# Minibinder mutations against release factor glutamine methyltransferase

Target, a bacterial release factor glutamine methyltransferase: MSARQVTTVGAGQGGRAESGAAPTRTSVLAQASDLLQRSGVPSPAHDAEALLLHALATSRSELWANRNASVSEEESARLGRLLEARSRRVPLQHLLGEISFLGAELDIEPGVFVPRPETEGLVAHVLQELGAELAESPARGSILDLGTGTGAIPIAMLLALPEGWTATAIDRCEKAIALAARNARRNGVQERLRLTRADFRDPSLAIDFSPADVLVSNLPYIPSSSIPSLMPEVRDHDPLEALDGGPDGLDAFRAAAVGLPAWLKPGGLLALEIGGDQADRCMELFGPHLAGARVESDLAGTPRVLIGRMRGSRR

Starting binder, 68 residues: KPKPPDEMGDDEYKKYLYKRKFMNFLFYSEMAIIRNKVKLNKGEITLKQYFIRSFKAIVKNFLKFLFS

The two are predicted to dock like this:
């Protein structure tokens, strides 16, 4: 299937769209949805609507209030290019160039891991677990995020937390650090977020910071042999180092478990995103360090978050 | 068998997105109440202002949920 077929159908050039009056938004949306469905996109109607909104530079409510309005040649050409790329399974998020993550507005770029909606639950569970102590005086604390990527986790946390809270976020990838810095500025939290290029798994890139009150992270946890069977959007477009957890998927978790006593205060909160069948294995690795350790499910019902308090609390 | 959001078809994903929006409304409303409580405890606002600001935040977030 060539890019010209996708462009022709989506752009309204040399096809059904040019056989009569300029195509309506409704007809373009239906054609886009059909194209994406044939290309194997799981949610073709959703993606078609998102791409049309992007090409029109408009809101969902304006789109549907004016669903019989025509789509211009310029808008059709832009949509056609987006549809061609999406039909090749380029991630929707790369084509839109941004996402919303718990109210944070994040720029998205190729080469940096795209945050997943299920990761929002990681942040939400941390804040729920902190609960009433967030209101106590002084209302301050420190966050550590390992492998920050776009900065999604620390930025979303800082937007929600009282002003006294700060975060340190690390990533080994310079592109990730630069993007996270841009996202911190976009969301107005740049003065509360320290970004450092570091690799907690590599002693030559050692981390130098005080122990944190909260350690939160979405570490790579996909077994190496499972990566070829991931969806094309993920397999082909996310950086391998953000996915690959080694032969059993636990390499990053083992490294984190080793460093944990130096990184998290006694009584501090640990929260980690885990794979759906990793609850028992991760409880074995982290449970000895923690009081009240448990696993919470995501909105789809899959085990997703290991959470607990670092032992040594003086209660 | 639950699917991750990236693998959901249109009907399933629409339902998931609605649930996600509602949970975000609850999340931001709770956090706004907490931030106002911090201000109350610092003496920056009165108890009456704490309740009024917190209620206004809940309503604002609910309207965002309805119209997002």
């Amino acid at each position: 299937m060539s890019a010209r077929q996708v462009t022709t159908v989506g752009a309204g050039q040399g096809g059904r769209a040019e056989s009569g009056a300029a195509p309506t938004r409704t007809s373009v949306l239906a054609q886009a949805s059909d194209l994406l469905q044939r290309s194997g996109v799981p949610s073709p109607a959703h993606d078609a609507e998102a791409l049309l909104l992007h090409a029109l530079a408009t809101s969902r409510s304006e789109l549907w209030a004016n669903r019989n309005a025509s789509v211009s040649e310029e808008e059709s050409a832009r949509l056609g290019r987006l549809l061609e790329a999406r039909s090749r399974r380029v991630p929707l998020q790369h084509l839109l160039g941004e996402i919303s993550f718990l109210g944070a507005e994040l720029d998205i770029e190729p080469g940096v891991f795209v945050p997943r909606p299920e990761t929002e639950g990681l942040v939400a569970h941390v804040l729920q677990e902190l609960g009433a102590e967030l209101a106590e005086s002084p209302a301050r604390g420190s966050i550590l995020d390992l492998g920050t990527g776009t900065g999604a986790i620390p930025i979303a946390m800082l937007l929600a937390l009282p002003e006294g809270w700060t975060a340190t976020a690390i990533d080994r990838c310079e592109k990730a650090i630069a993007l996270a810095a841009r996202n911190a500025r976009r969301n107005g939290v740049q003065e509360r977020l320290r970004l450092t290029r570091a690799d907690f798994r590599d002693p030559s890139l050692a981390i130098d910071f005080s122990p944190a009150d909260v350690l939160v992270s979405n570490l790579p946890y996909i077994p190496s042999s499972s990566i070829p069977s991931l969806m094309p959007e993920v397999r082909d477009h996310d950086p391998l180092e953000a996915l690959d957890g080694g032969p059993d998927g636990l390499d990053a978790f083992r490294a984190a478990a080793v460093g944990l006593p130096a990184w998290l205060k006694p009584g501090g909160l640990l929260a980690l995103e885990i794979g759906g069948d990793q609850a028992d294995r991760c409880m074995e690795l982290f449970g000895p360090h923690l009081a009240g350790a448990r696993v919470e499910s995501d909105l789809a019902g899959t085990p997703r978050v290991l959470i607990g308090r670092m032992r040594g609390s003086r209660r | 068998k639950p699917k991750p959001p990236d693998e959901m078809g249109d009907d399933e994903y629409k339902k998931y997105l609605y649930k996600r929006k509602f949970m975000n409304f609850l999340f931001y409303s709770e956090m706004a109440i907490i931030r106002n409580k911090v201000k109350l405890n610092k003496g920056e606002i009165t108890l009456k202002q704490y309740f009024i600001r917190s209620f206004k935040a809940i309503v604002k977030n609910f309207l965002k949920f309805l119209f997002s």

The binder's N-terminal loop lies near target R116, P117 and M231. Its first helix runs from target S43–H46, past E120 and L299, to a largely nonpolar surface around L102, L127, L134 and A160. All structures and binding effects here come from computation, not measurement.

Mutated positions are always the binder's. Each mutant is built on the current lead, the best design so far, and compared with it.

## E to D at position 7, R to E at position 20

Put simply, these mutations are predicted to make the binder stick far less tightly. In the lead, binder E7 touches target M231, while R20 forms a salt bridge with target E120 and a hydrogen bond to the S100 backbone. The mutant has no reliable pose, but placing an acid beside target E120 plausibly turns attraction into repulsion.

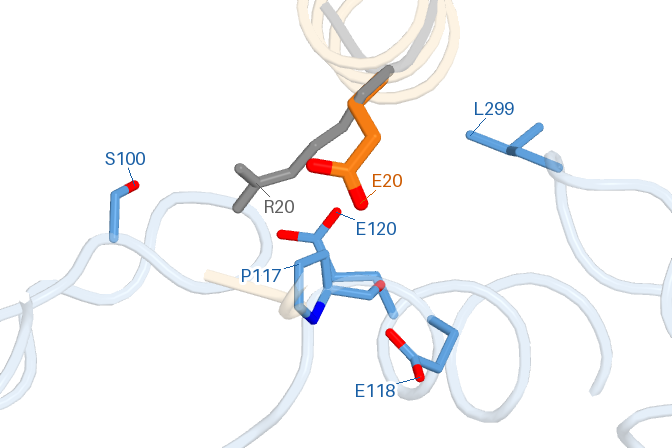
R to E at position 20, overlaid on the earlier design's pose near target S100 and E120, with the old side chain gray, the new one orange and target residues blue. In every panel, a dashed line is a polar contact in that particular model; the discussion ignores those that don't recur across predictions.

## D to Y at position 10, R to F at position 35

This pair probably leaves the modelled binder holding the target much more loosely. Binder D10 hydrogen-bonds to the backbone of target A45 and H46, and R35 to that of A160. The mutant's placement is uncertain. Losing those polar anchors to bulky rings could explain the drop, though either mutation might be responsible.

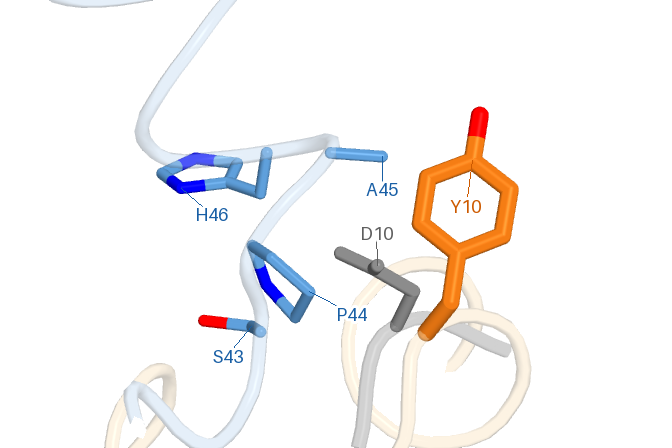
D to Y at position 10, overlaid on the earlier design's pose beside target S43–H46.

## D to S at position 6, Y to L at position 13

Against the current lead, this mutant wins on predicted affinity. Binder S6 gives up the salt bridge to target R116 and only grazes P42 and M231. Binder L13 keeps the tyrosine's contact with target H46 but leaves S43. These losses do not explain the gain. Both mutations carry forward.

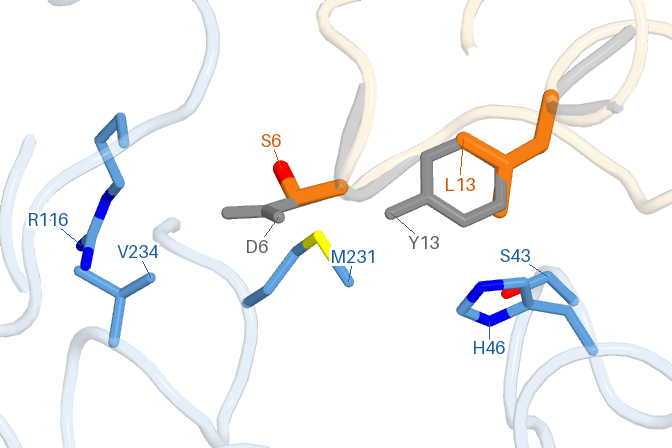
D to S at position 6 and Y to L at position 13, near target S43, H46, R116 and M231.

## P to K at position 5, Y to R at position 28

These changes decrease the binder's predicted affinity. Binder K5 still meets target P117, but R28 loses the tyrosine's close fit against target L102 and G103 and its backbone hydrogen bond. Binder P2 also leaves target A300. A charge may suit the L102 surface poorly, or removing proline may loosen the binder's loop.

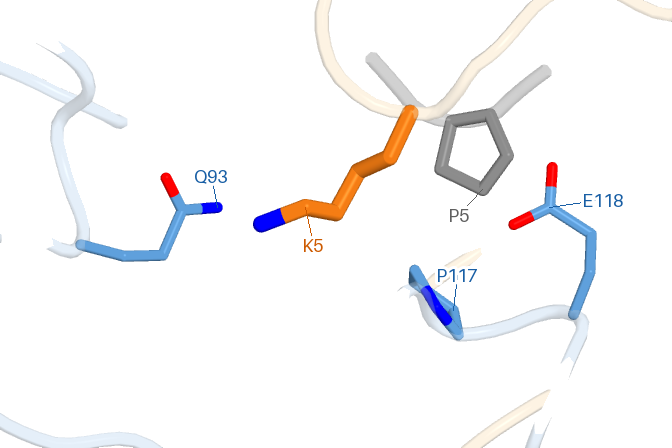
P to K at position 5, near target Q93, P117 and E118.

## P to A at position 5, R to H at position 20, K to A at position 37

The computed effect on binding is a large reduction. Binder A5 adds a backbone hydrogen bond to target E118, and A37 drops a marginal contact with A135. Binder H20 hydrogen-bonds to target E120 but loses the salt bridge and the bond to S100. Histidine, shorter and mostly neutral, seems a poor substitute for arginine.

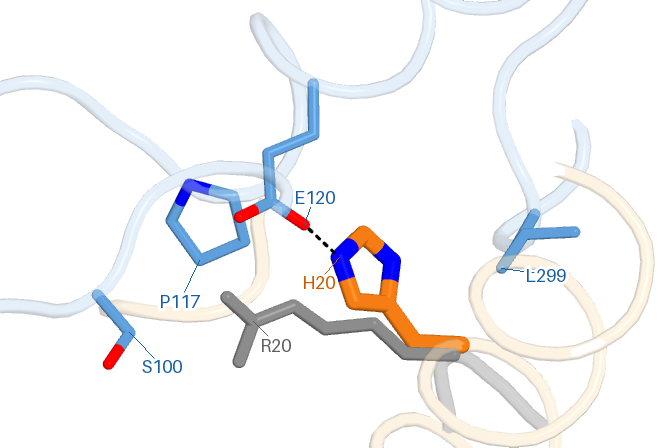
R to H at position 20, among target S100, P117, E120 and L299.

## Y to F at position 16, M to R at position 31

In this mutant, the binder's predicted hold is weaker. Binder F16 keeps the contacts with target P117 and L299. Binder R31 leaves target L127 and bonds to the L159 backbone, while binder R35 loses its hold on target A160 and L161. The likelier cause is a charge entering a hydrophobic patch.

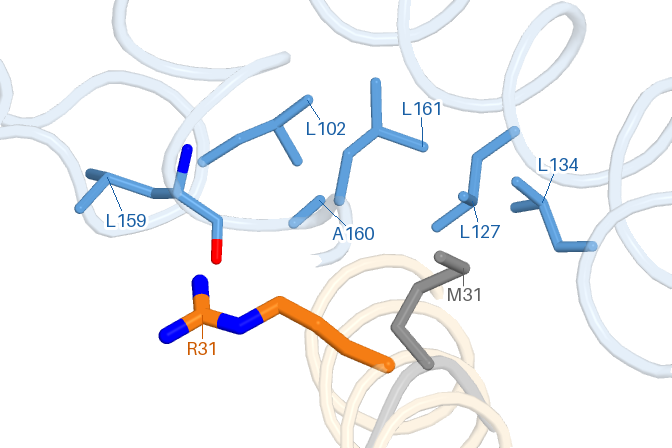
M to R at position 31, near target L127, L159, A160 and L161.

## R to M at position 20, V to K at position 38

These mutations make the modelled binder stick much less tightly. Binder M20 lies against target P117, E120 and L299 but cannot supply arginine's polar bonds. Binder K38 trades nonpolar contact with target A139 and P162 for backbone hydrogen bonds at L134 and S137. Either exchange could be costly.

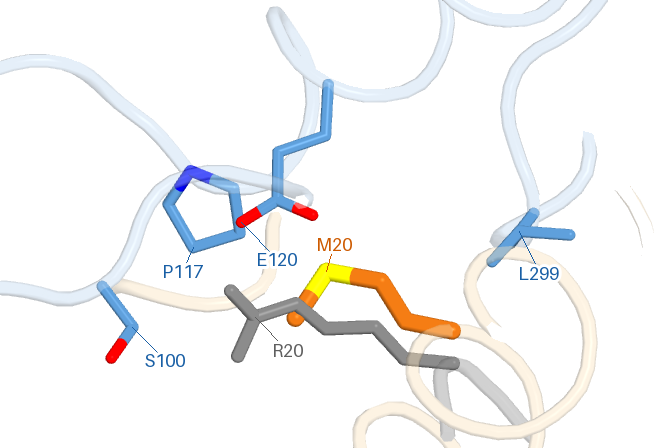
R to M at position 20, among target S100, P117, E120 and L299.

## S to A at position 6, N to H at position 24

This pair probably leaves the binder attached more tightly, according to the prediction. Binder A6 stays as peripheral as the serine. Where N24 only skims target L102 and E120, H24 rests against both and hydrogen-bonds to E120. That suggests histidine drives the gain, even as binder K19 lets go of target L299. The mutant becomes the lead.

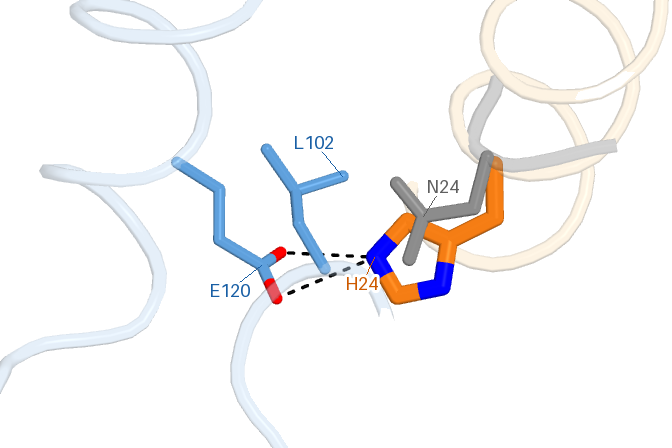
N to H at position 24, beside target L102 and E120.

## F to G at position 27, Y to Q at position 28

Against the current lead, this mutant roughly ties on predicted affinity. Binder G27 loses the ring's contacts with target L102, A124, L127 and A160, and Q28 only brushes L102 and G103. The contacts do not explain why this costs so little, but neither aromatic ring appears essential. The lead stays unchanged.

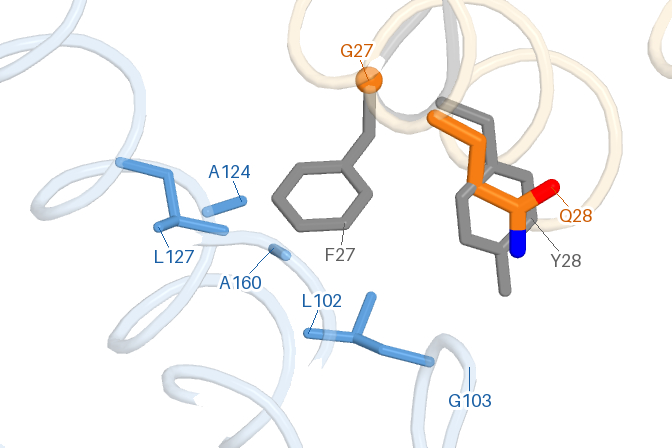
F to G at position 27 and Y to Q at position 28, near target L102, G103, A124 and L127.

## A to F at position 6, F to I at position 27, Y to L at position 28

Together, these changes increase the binder's predicted affinity. Binder F6 reaches target Q93, R116 and P117, which alanine does not. Binder I27 keeps target A124 and L127, exchanging L102 and A160 for Q128. Binder L28 still covers target L102, without the hydrogen bond to G103, and K19 regains L299. Better nonpolar fit may be responsible, though no single mutation can be credited. All three carry forward.

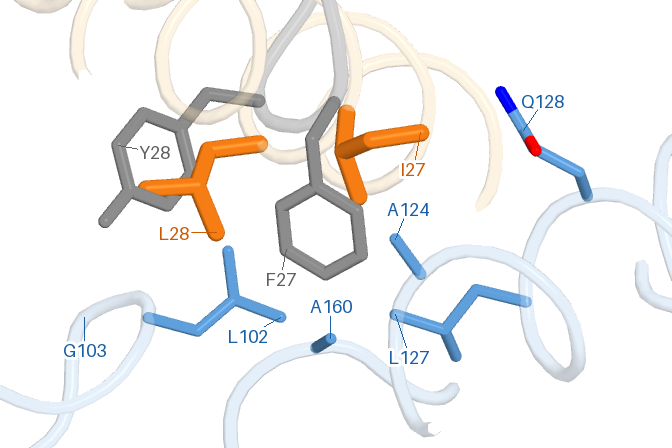
F to I at position 27 and Y to L at position 28, near target L102, A124, L127 and Q128.

## L to Q at position 13, M to K at position 31

Judged against the current lead, the computed effect on binding is a steep reduction. Binder Q13 adds a hydrogen bond to target S43. Binder K31 bonds to the target L159 backbone but abandons methionine's contacts with L127, L134 and L161. As with arginine, a backbone bond seems not to repay the lost hydrophobic contact.

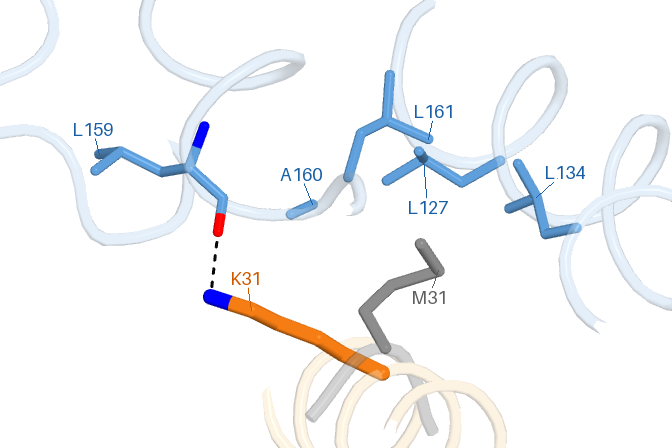
M to K at position 31, near target L127, L134, L159 and L161.

## P to V at position 4, E to S at position 30

In this mutant, the binder's predicted hold is essentially unchanged. Binder V4 sits closer to target E118, while I27 slips off L127. Position 30 makes no lasting contact with either side chain. Both positions look tolerant, and neither mutation is kept.

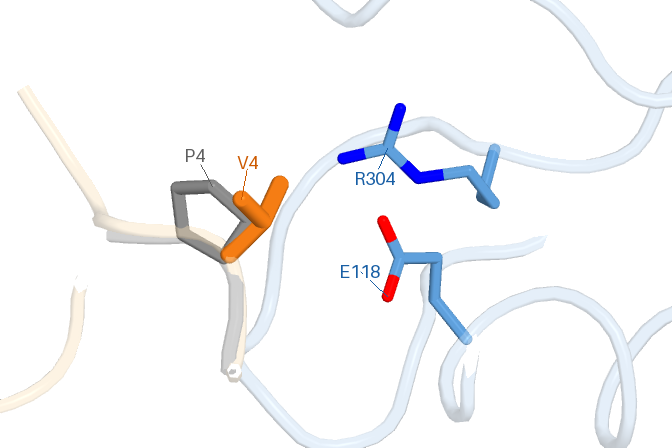
P to V at position 4, near target E118 and R304.

## F to D at position 6, L to Y at position 13, Y to F at position 50

Put simply, the binder is expected to stick about as before. Binder D6 swaps the ring's contacts for target M231, without recovering the R116 salt bridge. Binder Y13 still meets target H46, and position 50, on the second helix, stays outside the interface. Restoring the starting residues at 6 and 13 thus costs little in this setting. The lead stays.

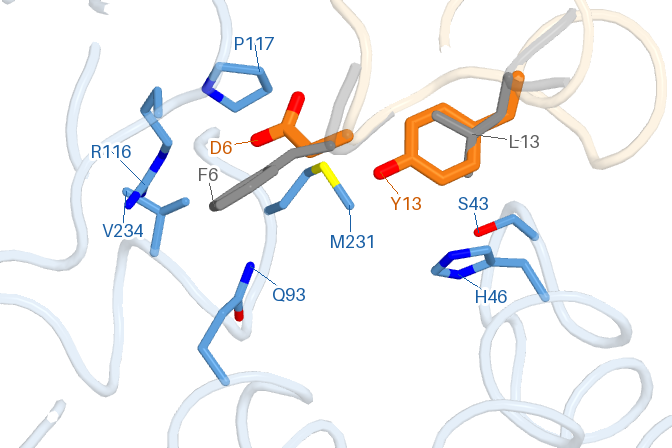
F to D at position 6 and L to Y at position 13, near target H46, R116, P117 and M231.

## D to E at position 10, L to M at position 13

This pair probably leaves the modelled binder less tightly bound. Binder M13 keeps the contact with target H46. Binder E10 retains the backbone hydrogen bond to target A45 but loses the one to H46, and F6 leaves Q93 and P117. Aspartate's length may matter as well as its charge.

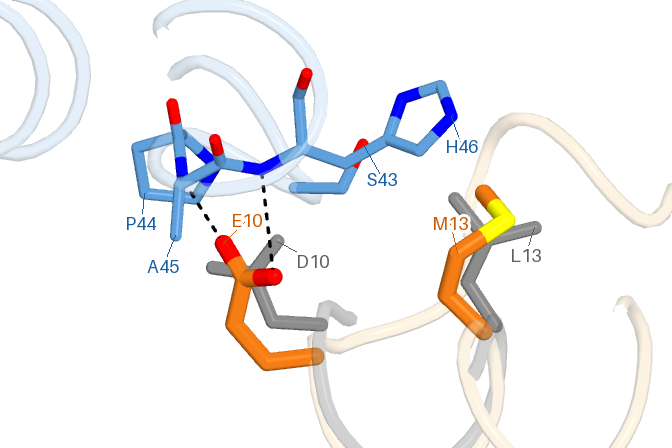
D to E at position 10 and L to M at position 13, beside target S43–H46.

## E to K at position 7, D to L at position 10, K to H at position 39

Against the current lead, this mutant loses on predicted affinity. Binder K7 drops faint contacts with target P42 and M231, L10 disengages from S43–H46, and H39 loses the salt bridge to E163. Leucine's side chain cannot accept hydrogen bonds, so it is a likely contributor.

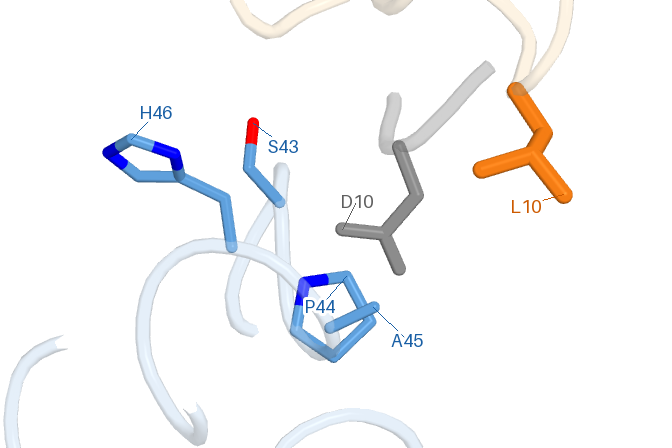
D to L at position 10, beside target S43–H46.

## The best design and what the target favors

Best design: KPKPPFEMGDDELKKYLYKRKFMHFLILSEMAIIRNKVKLNKGEITLKQYFIRSFKAIVKNFLKFLFS

It differs from the start by D to F at position 6, Y to L at 13, N to H at 24, F to I at 27 and Y to L at 28. Its predicted binding is far better, and its interface is modelled with confidence.

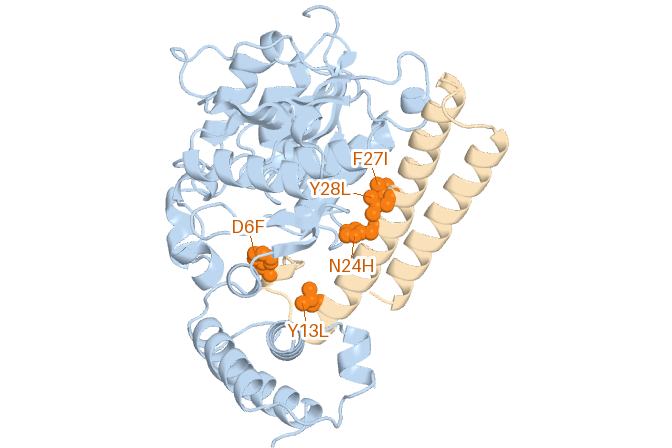
The final complex, with the target pale blue, the binder pale orange and side chains that differ from the start as orange spheres.

The predictions favor a short acid, aspartate, at binder position 10 for the target A45–H46 backbone, arginine at 20 for target E120 and S100, and uncharged methionine at 31 for the patch around L127 and L134. Every mutant replacing one of these fares worse, although each also carries other mutations.

They also favor histidine at binder position 24 beside target E120, and moderate aliphatic side chains at 27 and 28 against target A124, L127 and L102. Binder R35, V38 and K39 complete the interface at target A160–E163. Positions 6 and 13 are more forgiving, and 4, 30 and 50 appear tolerant.

The modelled results argue against lengthening or removing the acid at 10, losing the positive charge at 20, or introducing one at 31 and possibly at 28 or 38.